# A nanobody at the active-site tryptophan of thioredoxin

A tryptophan beside the active-site cysteines offered a broad aromatic surface on the target, a thioredoxin 1-like protein from jawed vertebrates (Gnathostomata). Replacements in a nanobody (VHH) against this site were tried in turn, each on the current lead, meaning the best design so far. All structures and changes in binding were computed, and none was measured.

Target sequence: MVCLIENEEDFEAKLKQAGGQLVVLDFFAEWCGPCKTIAPTFEEFAKKYTNVIFYKVDVDAAGEVAEKCNVTSMPTFVFFKNGQQVGIIIGGGQENVTKLEKMIKTLE

Starting nanobody: QVQLQESGGGLVQPGGSLRLSCAASGFIFRLGPMSWVRQAPGEGREWVSSINGDGDTTYYADSVKGRFTIARDNVKNTLYLLMDSLKSDDTAVYYCARGGETPDIDYFGYWGQGTQVTVSS

A model of the two together, with the target as the first chain:
């Protein structure tokens, strides 16, 4: 199961703990249908890419993290490496699932 | 903590009007949709109306279309339901909820406590 980032402090700590590993964040909401559709695939990627760290962020529970990352729609996938944002994919759907996996492979 | 608190319910005669309010806190109100859902005595919950985060897209159940107006104030973090031409069939507890891109209330993430609306002569 992909772990939640609970708040801004947890976000900063988890990025720091990742060191040089790629971190992928799935920004979601409980009311977001496309988020629920893509979630199983995100879980599959977390099992497949074991050298990549995956988290999810509930934008209603941890809105300060969504603001910090400038997330305004869901799902949004944000990629971090060495504490720096290195990529973003906005939206769901199969096209973006394909982009998500390609970006993971490129940045890992 | 996420909190939703409804107000403005009461007793009203058929043909009358009420305005419900829902004060929201603990989340970024403007990021997502809000809805009203009602539950009549002895019945299940019935979706009533939804409004998107920006407030520019609204949806209504057929049973209330043309009589009810949903609105939101993203500065005051408040959701509204203006109910006109009320009928006895509108008698229910009205809930404020977070969600509503579809009328499927199983996807609504947070719910208020409800406010009673009673329409009787």
């Amino acid at each position: 199961m992909v772990c939640l980032i609970e708040n801004e402090e947890d976000f900063e700590a988890k990025l720091k703990q990742a060191g040089g590993q790629l971190v992928v964040l799935d920004f979601f909401a409980e009311w977001c249908g496309p988020c629920k559709t893509i979630a199983p695939t995100f879980e599959e990627f977390a099992k497949k890419y074991t050298n990549v760290i995956f988290y999810k962020v509930d934008v209603d529970a941890a809105g300060e993290v969504a603001e910090k990352c400038n997330v305004t729609s869901m799902p949004t996938f944000v990629f971090f490496k060495n504490g720096q944002q290195v990529g973003i994919i906005i939206g769901g759907g199969q096209e973006n699932v394909t982009k998500l996996e390609k970006m993971i492979k490129t940045l890992e | 903590q996420v909190q939703l608190q409804e107000s403005g319910g009461g007793l009203v005669q058929p043909g009358g009007s009420l305005r419900l309010s829902c004060a929201a806190s603990g989340f970024i109100f403007r990021l997502g949709p809000m809805s009203w859902v009602r539950q009549a005595p002895g019945e299940g919950r019935e979706w009533v109306s939804s409004i998107n985060g920006d407030g520019d897209t609204t949806y209504y159940a057929d049973s209330v279309k043309g009589r009810f107006t949903i609105a939101r104030d993203n500065v005051k973090n408040t959701l509204y339901l203006l109910m006109d031409s009320l009928k006895s069939d509108d008698t229910a507890v009205y809930y404020c909820a977070r969600g509503g891109e579809t009328p499927d209330i199983d996807y609504f993430g947070y719910w208020g406590q409800g406010t009673q609306v009673t329409v009787s002569s």

Numbering runs sequentially along each chain and follows no antibody scheme. In the starting model, the tryptophan, target W31, lay against binder P33 from the CDR1 loop and R98 and E101 from CDR3. Target D60 formed a salt bridge with binder R98 and also met binder F27 and Y110. Elsewhere in CDR1, I28 rested on target G63 and E67, R30 paired with the charge of E67, and L31 covered target V59 and T72.

## Trial 1: P33Y

P33Y in CDR1 ranked far lower than the starting design. The proline had rested against target W31, whereas the tyrosine variant could not be placed reliably on the target. Proline's compact ring suits an aromatic face and restrains the backbone, and tyrosine may have sacrificed both advantages.

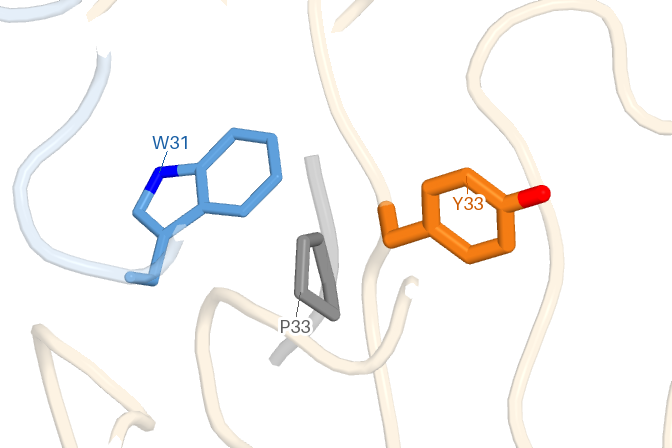
P33Y beside target W31, with the old side chain in gray, the new one in orange and the target residue in blue. Each close-up shows one of several predicted models, with close polar atoms joined by dashes; only those that persist from model to model count as bonds in the text.

## Trial 2: L31F and G99T

Together, L31F in CDR1 and G99T in CDR3 were predicted to impair binding severely. The leucine had contacted target V59 and T72, while the glycine had grazed target W31. No dependable complex emerged. Both replacements added bulk, so crowding was plausible, but neither could be singled out.

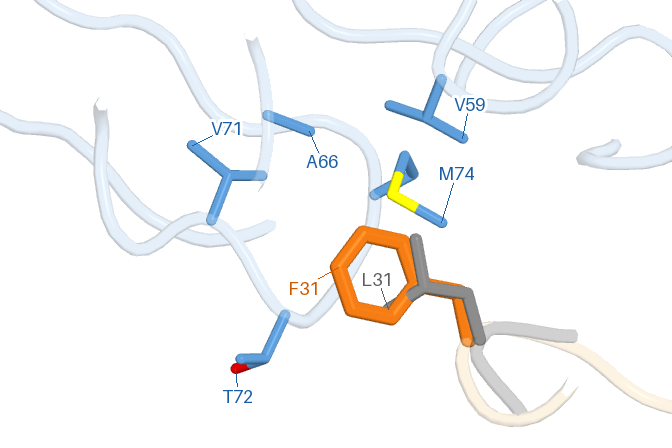
L31F among target V59, A66, V71, T72 and M74.

## Trial 3: F27Y

F27Y in CDR1 made a much poorer predicted binder. Phenylalanine had lain against target D60, and with tyrosine the nanobody's position became uncertain. The only addition was a hydroxyl group, which may have lacked room or a hydrogen-bonding partner.

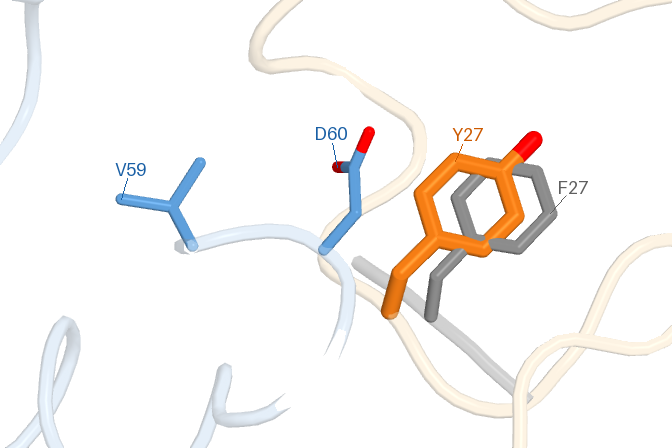
F27Y near target V59 and D60.

## Trial 4: R98W

The CDR3 replacement R98W underperformed badly in silico. Arginine had done two jobs, lying along target W31 and forming the salt bridge to target D60. The variant had no trustworthy binding geometry, perhaps because a rigid, neutral ring could supply neither arginine's flexible reach nor its charge.

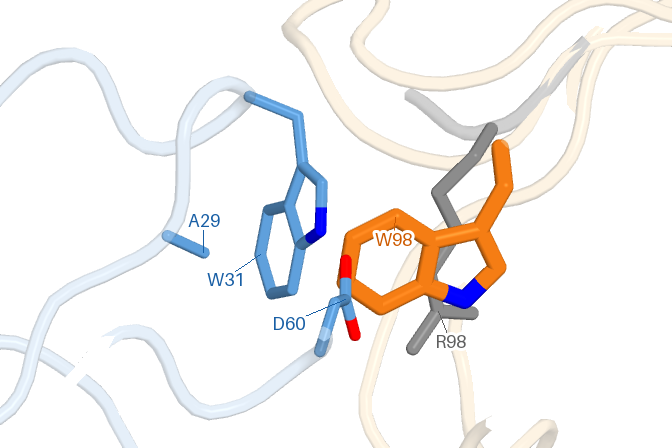
R98W laid onto the earlier design's pose, with target A29, W31 and D60.

## Trial 5: G109E

With G109E in CDR3, the nanobody was predicted to bind far worse. Glycine had only brushed target E30, and the glutamate's contacts could not be established. A new carboxylate near the acidic target residues E30 and D60 probably brought repulsion as well as extra bulk.

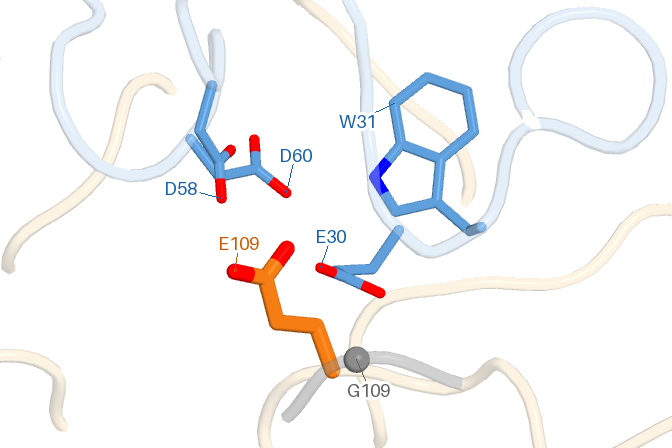
G109E with target E30, W31, D58 and D60.

## Trial 6: F27L and R98I

Combining F27L with R98I ranked far below the starting design. Both original residues had engaged target D60, the arginine also touching W31, and the variant found no convincing placement. Isoleucine could not form the salt bridge, which offered a likely explanation, although this trial did not separate the two replacements.

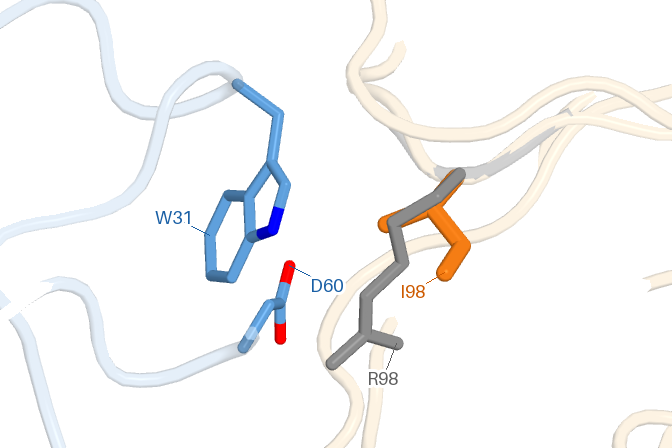
R98I superimposed on the earlier design's pose, beside target W31 and D60.

## Trial 7: P33F and R98W

P33F paired with R98W was predicted to weaken binding greatly. Two binder residues that had met target W31 became large aromatics, and the modelled complex was unreliable. R98W had already done poorly alone, and phenylalanine did not rescue it. An aromatic target residue evidently did not guarantee room for more rings around it.

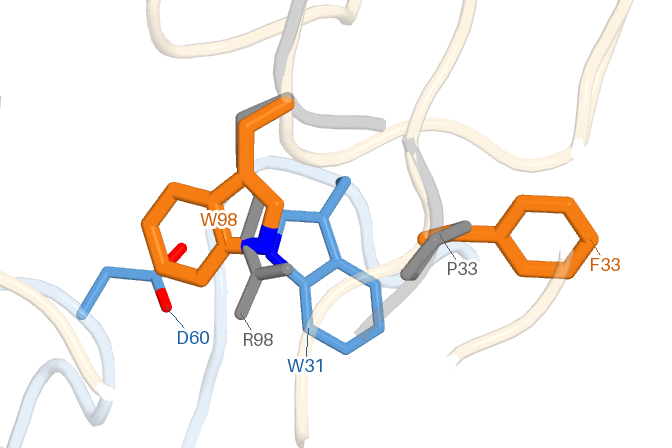
R98W and P33F laid onto the earlier design's pose, with target W31 and D60.

## Trial 8: P33R and Y110V

The variant carrying P33R in CDR1 and Y110V in CDR3 was a far poorer predicted binder. Proline had contacted target W31 and tyrosine target D60, but no new contacts could be assigned with confidence. A long, charged residue may have fitted poorly beside the tryptophan, or valine may have been too short to replace the tyrosine ring. The starting design remained the current lead.

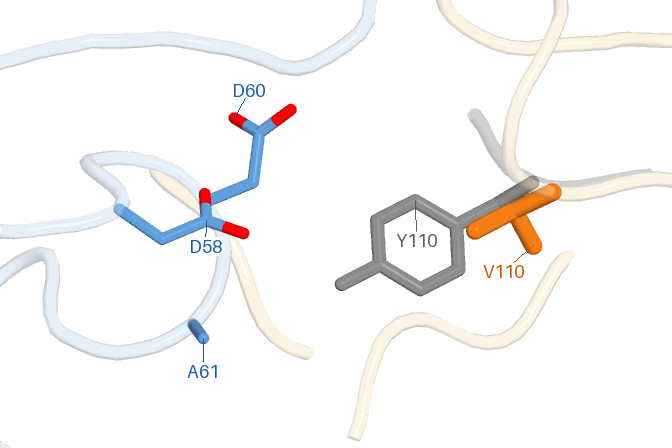
Y110V overlaid on the earlier design's pose, near target D58, D60 and A61.

## Trial 9: F27L and D106S

F27L in CDR1 with D106S in CDR3 was predicted to improve binding. Leucine lay against target D60 as phenylalanine had, and neither aspartate nor serine at binder position 106 made a lasting target contact. The contacts therefore did not explain the gain, which belonged to the pair. Leucine's acceptance here did point to R98I as the likelier problem in trial 6. Both replacements were carried forward in the current lead.

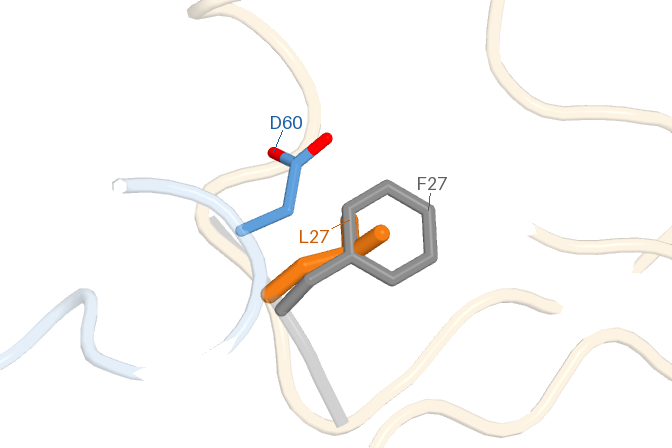
F27L beside target D60.

## Trial 10: G109A

G109A ranked lower than the current lead and was dropped. Alanine pressed against target E30, which glycine had scarcely reached, so closer contact did not mean a better design. Taken with G109E, this suggested that binder position 109 needed glycine's small size or backbone freedom.

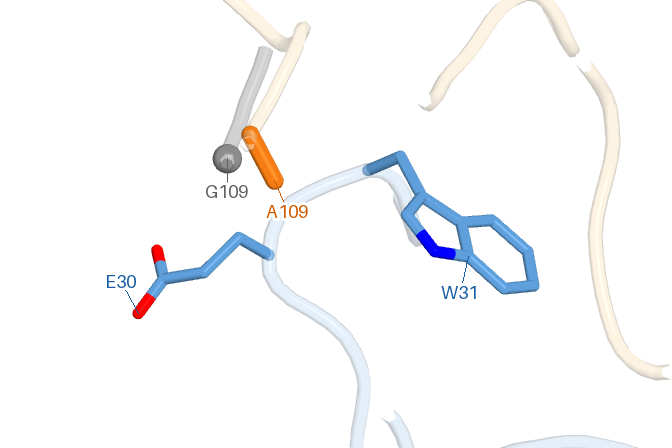
G109A next to target E30 and W31.

## Trial 11: R98Y

R98Y was predicted to bind much worse than the current lead. Arginine had lain against target W31 and D60 while pairing with the latter's charge, and tyrosine left the complex poorly defined. Like tryptophan and isoleucine, it offered a packing surface without a positive charge, strengthening the inference that the salt bridge mattered.

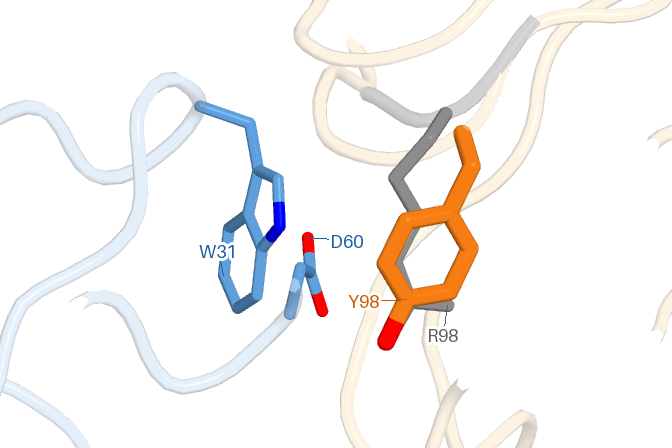
R98Y placed on the earlier design's pose, with target W31 and D60.

## Trial 12: L27F and G32A

The CDR1 pair L27F and G32A underperformed by a wide margin in silico. Leucine had met target D60 and glycine had skimmed target W31, but the variant had no credible docked arrangement. Since the starting design had accommodated phenylalanine, suspicion fell on alanine's added methyl group, though G32A was not tested alone.

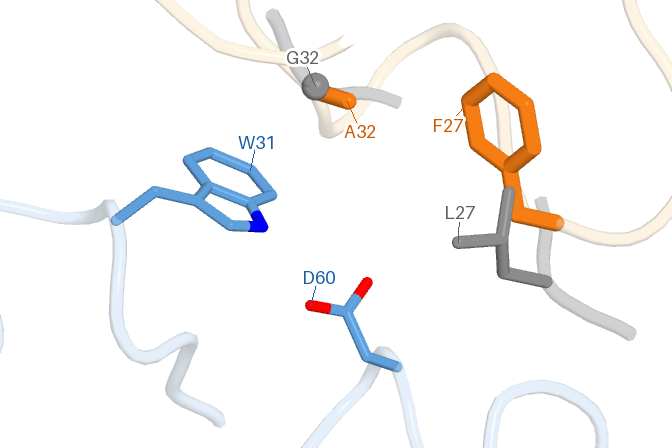
G32A and L27F with target W31 and D60.

## Trial 13: I28Y and E101D

I28Y in CDR1 plus E101D in CDR3 ranked far lower than the current lead. Isoleucine had sat on the target helix at G63 and E67, and glutamate against target W31. How the variant would sit was unclear. Tyrosine may have been too large for the helix surface, or aspartate too short to reach the tryptophan.

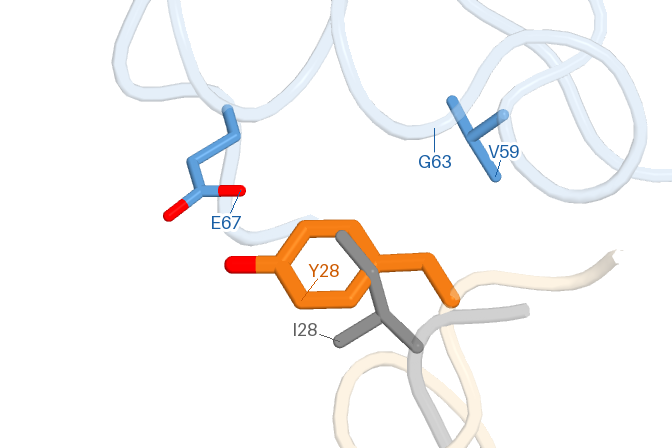
I28Y near target V59, G63 and E67.

## Trial 14: E101R

E101R gave a poorer predicted binder and was not kept. Glutamate had leaned on target W31, whereas arginine held no consistent contact with the target. Arginine often stacks well on tryptophan, but from this position its length or reversed charge may have steered it away.

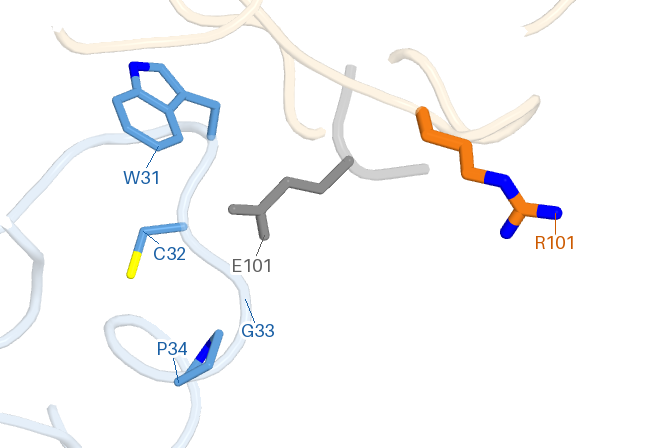
E101R with target W31, C32, G33 and P34.

## Trial 15: I105F

I105F in CDR3 was predicted to improve binding greatly. Neither isoleucine nor phenylalanine touched the target persistently, but the backbone of neighbouring binder S106 gained a hydrogen bond to target K36. The benefit thus appeared indirect, with the ring perhaps favoring a loop shape that presented the backbone to the lysine. I105F joined F27L and D106S in the current lead.

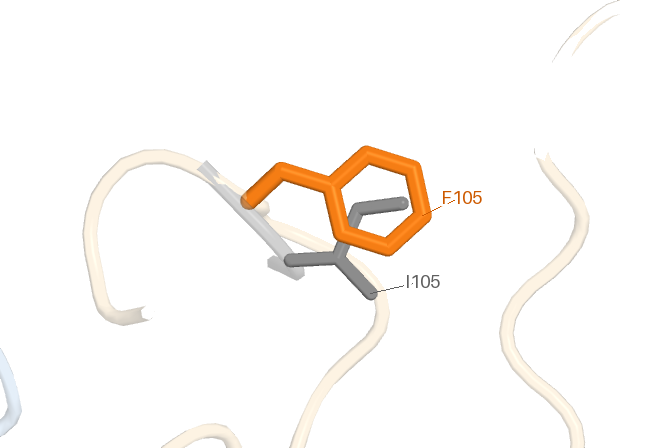
I105F, with no target residue close enough to be drawn.

## Trial 16: I28N

I28N ranked far below the new current lead. Isoleucine had fitted against target G63 and E67, while asparagine made only glancing contact with those residues and target V59. A glycine in a helix leaves a shallow patch that a branched, nonpolar side chain can cover, and the polar amide probably filled it less well.

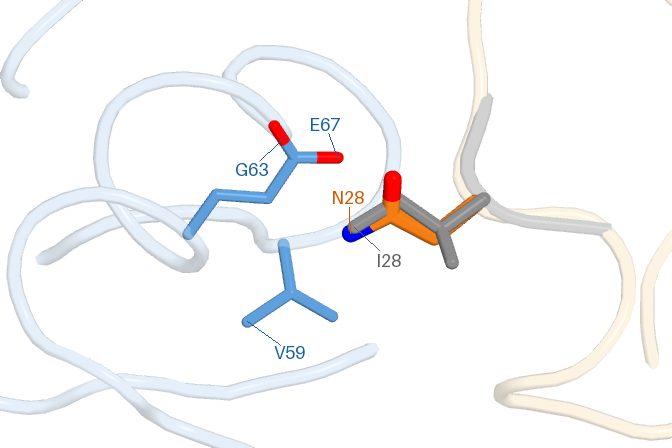
I28N beside target V59, G63 and E67.

## Trial 17: G100W

G100W in CDR3 left predicted binding about the same. Glycine had hardly reached target W31, whereas the new tryptophan formed a hydrogen bond to that residue's backbone. Binder F105 also came to rest on target W31, G33 and K36. In exchange, binder S106 lost its hydrogen bond to K36, and binder Y107 lost its contacts with G33 and K36. The gains and losses seemed to cancel, and the replacement was not carried forward.

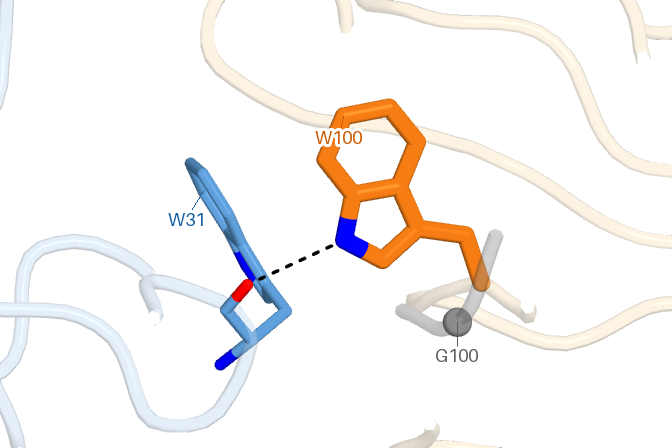
G100W next to target W31.

## Trial 18: Y107T and F108Y

Y107T with F108Y, both in CDR3, was predicted to impair binding sharply. Binder Y107 had spanned target W31, G33 and K36. Threonine kept only the packing against K36, although it added a backbone-to-backbone hydrogen bond with W31. Binder position 108 lost its faint contact with target E30, and the hydrogen bond from binder S106 to target K36 disappeared. Losing the broad ring at 107 was a plausible cause, but the two replacements were not separated.

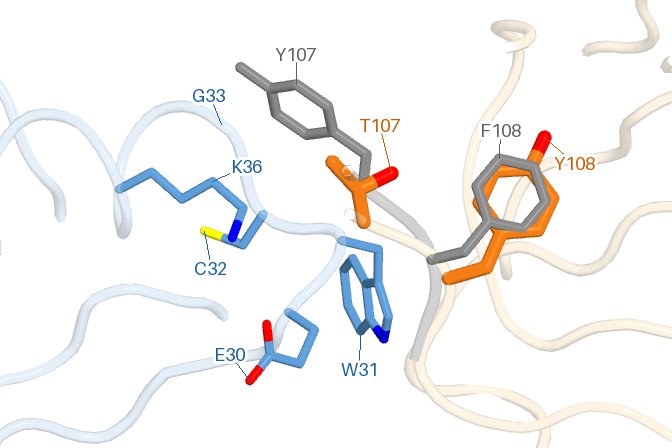
Y107T and F108Y with target E30, W31, C32, G33 and K36.

## The final design and what the target wants

The best design came from trial 15. It carried F27L, I105F and D106S, ranked far higher than the start and had a confidently predicted interface.

Final nanobody: QVQLQESGGGLVQPGGSLRLSCAASGLIFRLGPMSWVRQAPGEGREWVSSINGDGDTTYYADSVKGRFTIARDNVKNTLYLLMDSLKSDDTAVYYCARGGETPDFSYFGYWGQGTQVTVSS

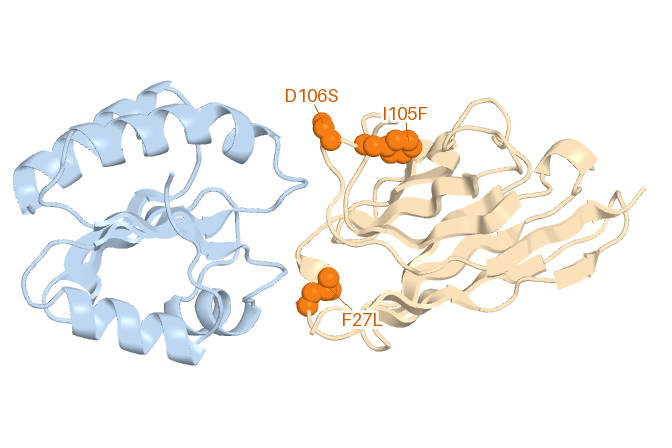
The whole final complex, with the target in pale blue, the binder in pale orange and the side chains that differ from the start as orange spheres.

The predictions favored a binder that engaged target W31 and D60 together. Arginine at binder position 98 reached both and supplied the positive charge for a salt bridge. Around it, a compact proline at 33 met the tryptophan, while leucine at 27 and tyrosine at 110 lay against the aspartate.

On one side of this core, the models favored medium-sized aliphatic residues, with binder I28 on target G63 and E67 and binder L31 on target V59, T72 and M74. On the other, they favored a broad ring at binder position 107 across target W31, G33 and K36, along with a backbone hydrogen bond from binder S106 to K36. That bond arrived with phenylalanine at 105, so a position without direct contact also mattered. The preferences at binder positions 31, 106, 107 and 110 were less certain, because these changed only in pairs.

The predictions argued against removing the charge at binder position 98, putting large side chains at 33, placing tyrosine at 27 or a polar amide at 28, reversing the charge at 101, and giving up glycine at 109. Extra bulk or a new contact was no benefit in itself, and the highest-ranked design kept the close fit around target W31 and D60 while adding a hydrogen bond at its edge.